Student: What is the target, and where does the binder sit on it?

Tutor: It is an HD domain-containing protein from Pseudomonadota. The site is mostly helical, a hydrophobic patch bordered by charged side chains.

Student: Here is the target sequence: MSSNRIKQQSPDKAIAFLQSIGYPAQYLESIHHAIMAHSFSANITPETVEAKIVQDADRLDALGAVGVARCILVSASLGRQLYSLDDPFCEERVPDDHAYTLDHFYTKLLGLPSTMQTSAAKREGEKRVVFMKMFIEQLNHEI

And the starting design, a 70-residue minibinder: GPTFFDILEEKAKLMSKAALRRFISHFRLIGDQDPENAGPAQSLVDLFEYVLEPKEIRAALFGDADDDLF

Computed backbone of the complex, before any changes:
């Protein structure tokens, strides 16, 4: 009879592998516990506290200085233009973040704090958006 | 449908070490400021620090993949 795939494969397989390479034994109990706790959480709805925290962390990583850098790096790899010459800050035109990197700020990023599910992430996200607005203001002075 | 672990696997299996460490920092921020989240946040810190950051362990659980640059 098969058991929970994650429970069967993850904890035992991971521990056996770590033992085979001589990983320090003092950490194995903590690792086993972490895998078991998340396997147990995986059998509940996506509205779990852990799922909320992961989602909020993912959204926080898109904001602030890290978020600006990530947005530019991803856009450069896709060959996108940094901003539209016509209306760089979307004052009149509808944002198009497939065409322009800066438009992604307006279509998604600056609104992310209102989507946060924890109070801490909302507060931090708001601070990070303040920084991103300062970046936009400085960019406006330079172009 | 997909479990929480399957969702986490999809997001985490390509994360660089730097990205994993940023997520650990985000989890700590949330747990430190929201007491009701302290336990769950610490559990996620432990998972990322002990299971996902070590490449050998992550590969054993989720398979090898090239990490994202950032």
């Amino acid at each position: 009879m098969s058991s929970n795939r994650i429970k069967q494969q993850s904890p035992d397989k991971a521990i056996a592998f770590l033992q085979s390479i001589g990983y320090p034994a003092q950490y194995l109990e903590s690792i086993h516990h972490a895998i078991m706790a998340h396997s147990f959480s995986a059998n509940i709805t996506p509205e779990t506290v852990e799922a909320k925290i992961v989602q909020d962390a993912d959204r926080l990583d898109a904001l602030g200085a890290v978020g600006v850098a990530r947005c530019i790096l991803v856009s450069a790899s896709l060959g996108r233009q940094l901003y539209s010459l016509d209306d760089p800050f979307c004052e009149e035109r509808v944002p198009d973040d497939h065409a322009y990197t800066l438009d992604h700020f307006y279509t998604k990023l600056l609104g992310l704090p209102s989507t946060m599910q924890t109070s801490a992430a909302k507060r931090e996200g708001e601070k990070r958006v303040v920084f991103m607005k300062m970046f936009i203001e400085q960019l406006n002075h330079e172009i | 449908g997909p479990t929480f672990f399957d969702i986490l696997e999809e997001k985490a299996k390509l994360m660089s070490k730097a990205a994993l460490r940023r997520f650990i920092s985000h989890f700590r921020l949330i747990g430190d400021q929201d007491p009701e989240n302290a336990g769950p946040a610490q559990s996620l810190v432990d998972l990322f620090e002990y299971v996902l950051e070590p490449k050998e362990i992550r590969a054993a659980l989720f398979g090898d993949a090239d990490d994202d640059l950032f």

How do they meet?

Tutor: Every structure and change in binding here is computed, not measured. The binder's second helix lies across target I53, A57, D61 and A120, while its first and third helices meet target V54. This design is our first running best.

Student: Should the F5→M/F23→P variant bind worse than the running best?

Tutor: Yes, it is predicted to bind far worse. Binder F5, in the first helix, hardly reaches the target, but F23 rests on target A57, D58 and D61. Proline loses those contacts and the pose shifts. It probably distorts the second helix too, though the two mutations aren't separated.

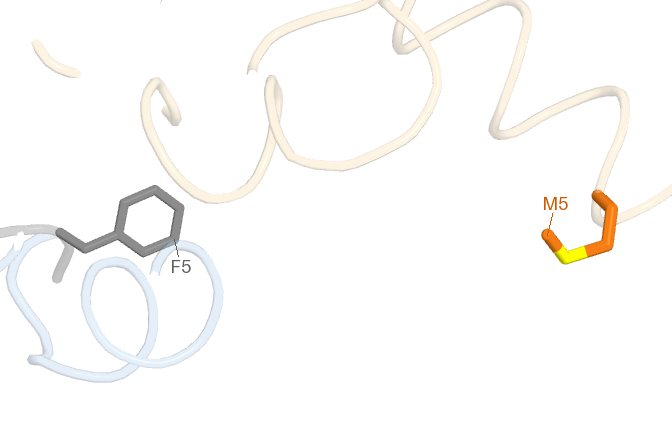
F5→M, with the old side chain gray and the new orange; target residues, blue in these close-ups, are too distant to appear here. These views use one predicted model apiece and draw its polar contacts as dashes; some don't hold up in repeat predictions, and the text doesn't count them.

Student: Explain what Q33→Y/L44→H does to binding.

Tutor: It severely impairs predicted binding. Binder Q33 hydrogen-bonds to target R123, and L44, in the third helix, nestles against target H38, E50, I53 and V54. The variant has no reliable pose, so I can only infer that polar histidine suits that greasy spot poorly.

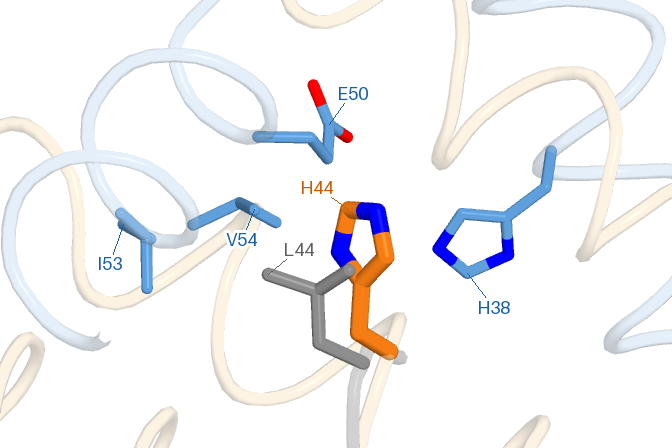
L44→H overlaid on the earlier pose, with target H38, E50, I53 and V54.

Student: Tell me what F23→V/Q33→I/L44→I does to affinity.

Tutor: It lowers predicted affinity sharply. The model cannot place this binder with confidence. The mutations remove the ring lying on target A57 and the amide bonding to target R123, and three beta-branched residues may also weaken the helices.

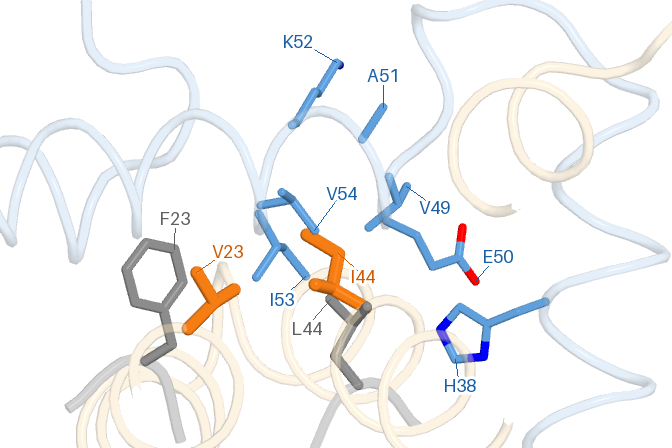
L44→I and F23→V overlaid on the earlier pose, near target H38, E50, I53 and V54.

Student: Give me a call on T3→S/Q33→E: keep, cut, or indifferent?

Tutor: Indifferent; predicted binding is flat. Binder S3 picks up target A42, and E33 turns the hydrogen bond with target R123 into a salt bridge. The charges match, but the pair brings no clear gain and is not carried forward.

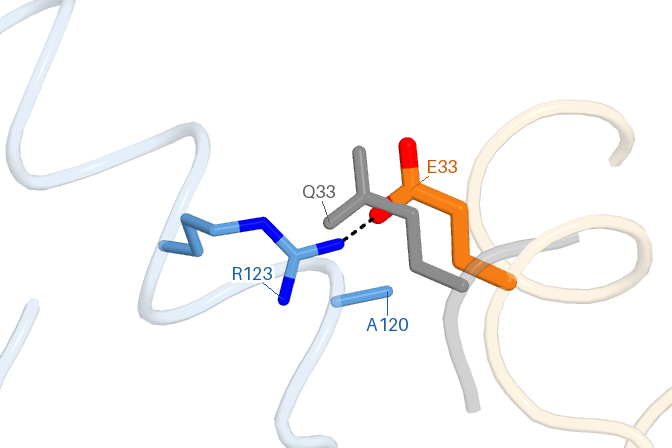
Q33→E beside target A120 and R123.

Student: Classify binding with I30→Y/P40→M as increased, decreased, or unchanged.

Tutor: Greatly decreased, by prediction. Binder I30, in the second helix, fits among target I53, T118, A120 and A121, while P40, in the third, touches target V49 and E50. Both replacements are larger and may crowd the interface, but there is no dependable pose to check.

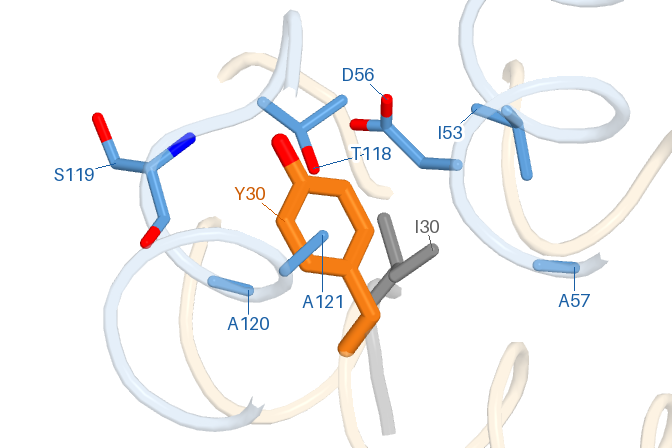
I30→Y overlaid on the earlier pose, near target I53, T118, A120 and A121.

Student: Should I30→Y/A60→L bind worse than the running best?

Tutor: Yes, it is expected to bind worse. Binder Y30 hydrogen-bonds to the backbone of target D56 and A57 but gives up target T118, and L60 loses alanine's contact with target F17. Binder L29 and D34 also stop packing against target A120, suggesting that the ring displaces its neighbours.

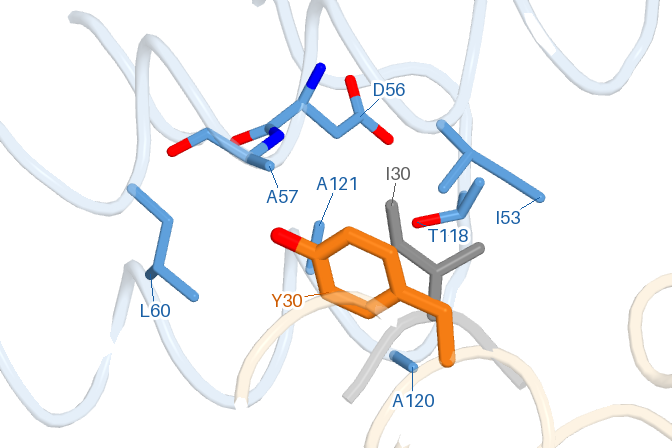
I30→Y among target I53, D56, A57, T118 and A120.

Student: What does F4→M/F27→V/I30→V do to binding?

Tutor: It impairs modelled binding. Binder M4 trades target H38 and V54 for E50, V27 loses target V54 and A57, and V30 loses target A120 and A121. The pose shifts, and the smaller side chains plausibly leave the hydrophobic patch underfilled.

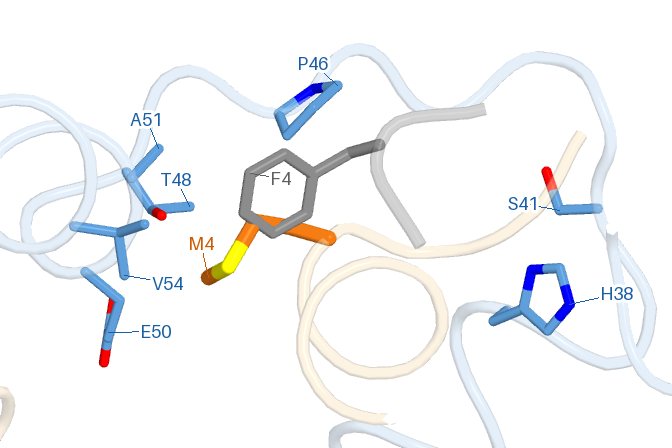
F4→M near target H38, E50, A51 and V54.

Student: What happens to affinity with I30→K/A41→I/A60→E?

Tutor: Predicted affinity falls steeply, and no trustworthy pose emerges. Binder A41 only grazes target I53, but the other mutations put charges where nonpolar side chains meet target I53 and F17. Burying those charges could be costly.

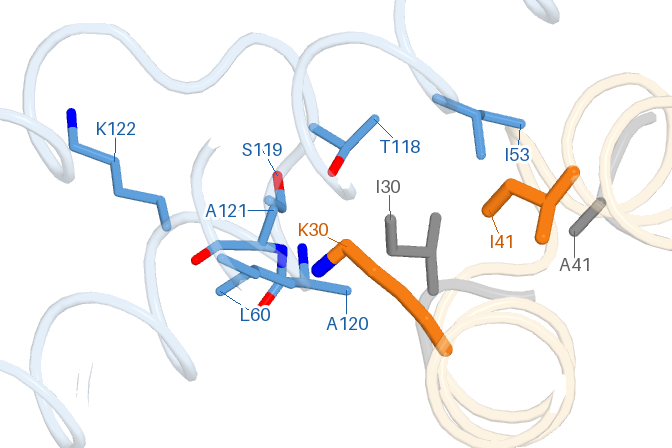
I30→K and A41→I overlaid on the earlier pose, near target I53, L60, T118 and A121.

Student: Keep, cut, or indifferent on R22→K/P40→Y?

Tutor: Cut; predicted binding is much worse. Binder R22, in the second helix, forms a salt bridge with target D61 and touches target V66. Lysine keeps the charge, while tyrosine may be too bulky beside target V49 and E50. With the pose uncertain, neither can be singled out.

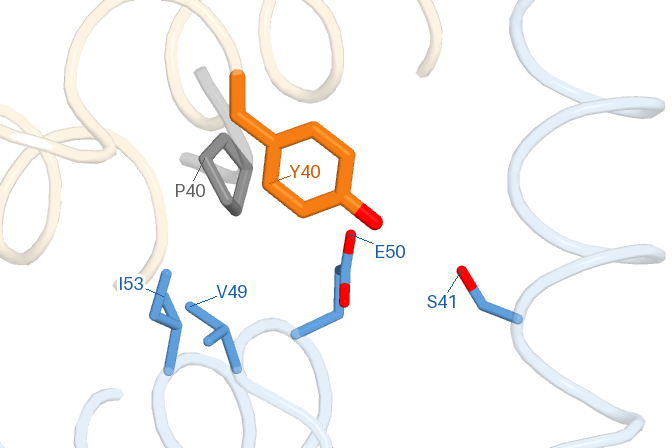
P40→Y overlaid on the earlier pose, with target S41, V49, E50 and I53.

Student: How would you classify F4→M/R22→S/L29→I?

Tutor: Predicted binding is essentially unchanged, so the starting design stays. Binder S22 replaces the salt bridge to target D61 with a hydrogen bond, and I29 keeps target E124 but loses A120. In the shifted pose, binder M4, F5 and L8 find new contacts among target F40, I44 and E50, which may compensate.

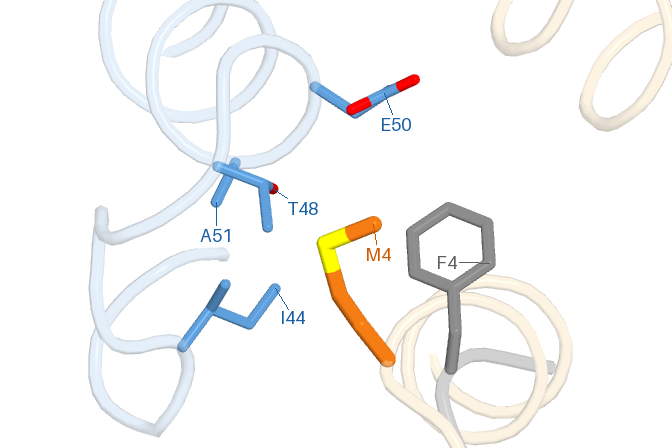
F4→M with target I44, T48, E50 and A51.

Student: Should P40→I/F70→Y bind worse than the running best?

Tutor: Yes, far worse in the prediction. Binder I40 still touches target V49 and E50, but the binder adopts a different pose, and its last residue, now Y70, leaves target V66, R70 and L73. Extra bulk at position 40 might force that rearrangement.

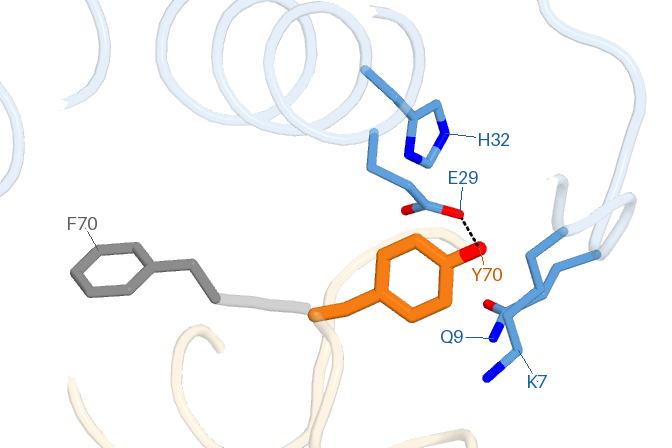
F70→Y near target K7, Q9, E29 and H32.

Student: Explain the effect of A41→L/L44→A.

Tutor: It greatly impairs predicted binding. Binder L41 gains a hold on target I53, but A44 loses all of leucine's contacts, and binder I30 slips off target I53 as the pose shifts. A leucine nearby apparently cannot replace the one at 44.

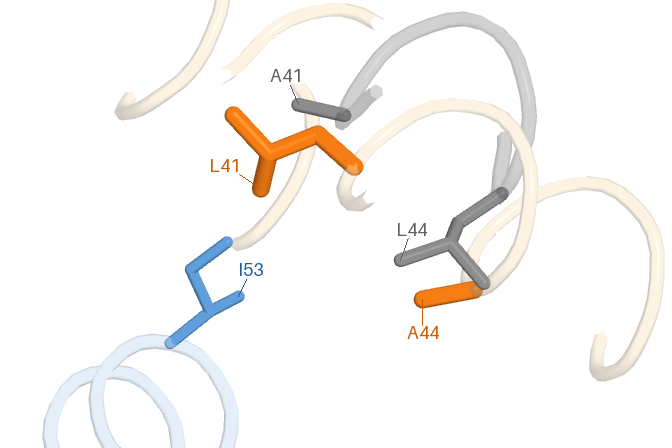
L44→A and A41→L with target I53.

Student: Tell me what D34→E/N37→M does to affinity.

Tutor: It raises predicted affinity, and this becomes the running best. In the binder's loop, E34 keeps the hydrogen bonds to the backbone of target S119 and A120, loses the salt bridge to target R123 and reaches target T118. M37, in the third helix, keeps target I53 and adds T118. Methionine probably suits that surface better than a polar amide, though the pose shifts and neither mutation is isolated.

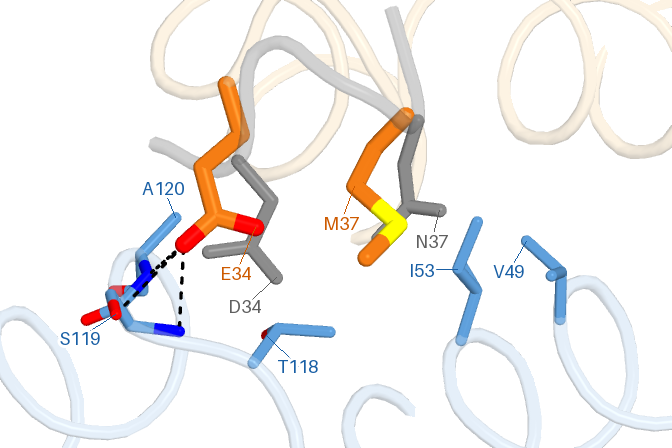
D34→E and N37→M with target V49, I53, T118, S119 and A120.

Student: What is your call on H26→Y/P40→A/D46→E?

Tutor: Keep; predicted binding improves, and all three join the running best. Binder Y26, in the second helix, retains histidine's contacts with target A57, L60 and D61 and adds packing and a hydrogen bond with target R128. Binder A40 still meets target V49 and E50, E46 makes no lasting contact, and F70 settles on target V66, A69 and R70. Tyrosine's longer reach is a plausible explanation, but the gain belongs to the set.

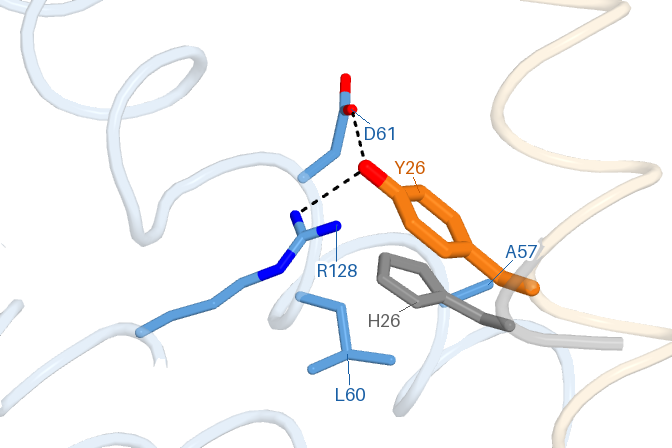
H26→Y with target A57, L60, D61 and R128.

Student: Is binding increased, decreased, or unchanged with E10→K/F70→S?

Tutor: About unchanged, as modelled, so neither is kept. Binder position 10 stays clear of the target, while S70 loses the ring's contacts with target V66, A69, R70 and L73. That terminal packing seems to contribute little.

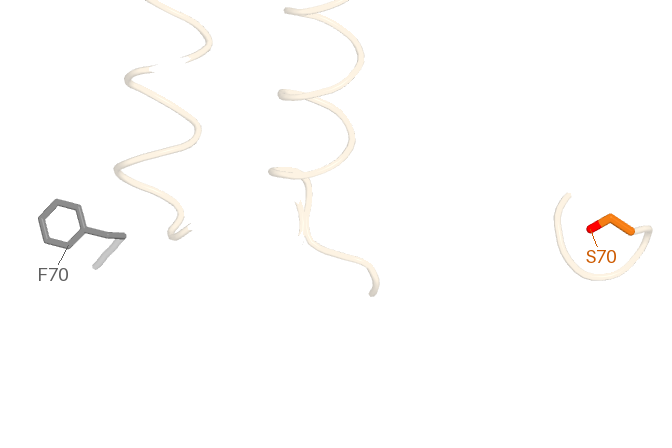
F70→S, with no target residue near enough to draw.

Student: Should K13→R/R22→K bind worse than the running best?

Tutor: Yes, it is predicted to bind worse. Binder position 13 has no stable contact either way. K22 keeps the salt bridge to target D61 but loses target V66, and binder F70 loses packing too. Since variants with serine at 22 or 70 hold level, these contacts don't fully explain the drop.

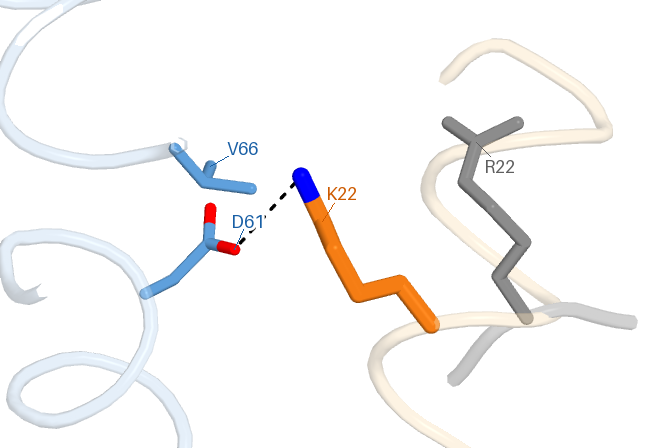
R22→K with target D61 and V66.

Student: Explain what Y26→H/M37→N/L44→A does.

Tutor: It strongly impairs predicted binding. Binder H26 loses target R128, N37 loses target T118, and A44 lets go of target E50 and I53, only brushing V54. Both variants containing L44→A fare very poorly, which suggests that the leucine matters, although the two reversions may share the blame.

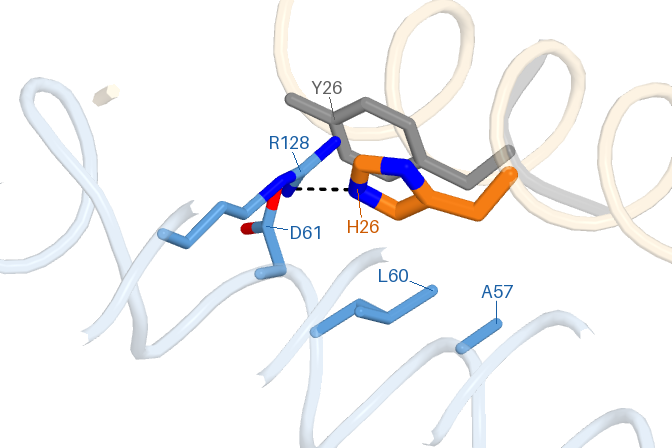
Y26→H with target A57, L60, D61 and R128.

Student: What does A19→K/M37→Y/F70→L do to affinity?

Tutor: It leaves predicted affinity about the same, so the running best stands. Binder Y37 covers target V49, I53 and T118 just as methionine does. K19 brings a positive charge near target R70, and L70 loses the terminal packing, with no evident net cost.

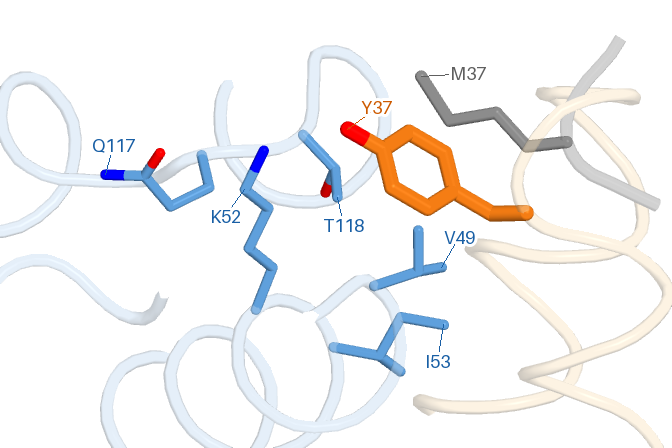
M37→Y with target V49, K52, I53, Q117 and T118.

Student: Which design is best overall?

Tutor: The one carrying H26→Y/D34→E/N37→M/P40→A/D46→E. It is predicted to bind better than the start, with a confidently modelled interface.

Its sequence is: GPTFFDILEEKAKLMSKAALRRFISYFRLIGDQEPEMAGAAQSLVELFEYVLEPKEIRAALFGDADDDLF

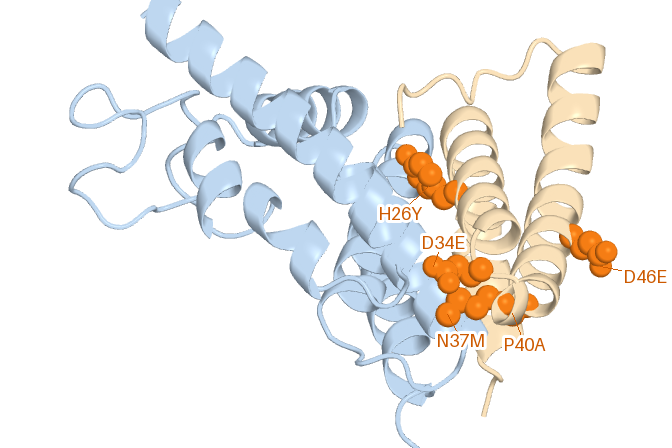
The final complex, with the target pale blue, the binder pale orange and side chains that differ from the start as orange spheres.

Student: So what does this target want from a binder?

Tutor: The predictions favor a hydrophobic centre of binder F23, F27, I30 and L44 over target I53, V54 and A57, extended by methionine or tyrosine at 37 toward target T118. Around it, they favor binder Y26 bonding to target D61 and R128, an acidic residue at 34 against the backbone of target S119 and A120, and glutamine or glutamate at 33 facing target R123. At binder position 22, arginine fares better than lysine, though serine is tolerated in one combination. The ring at 70 appears dispensable.

Because the mutations come in groups, each preference is an inference. Still, the predictions argue against proline or valine at binder position 23, shrinking F27, replacing I30 or L44, and putting anything bulky at 40, where alanine or proline fits.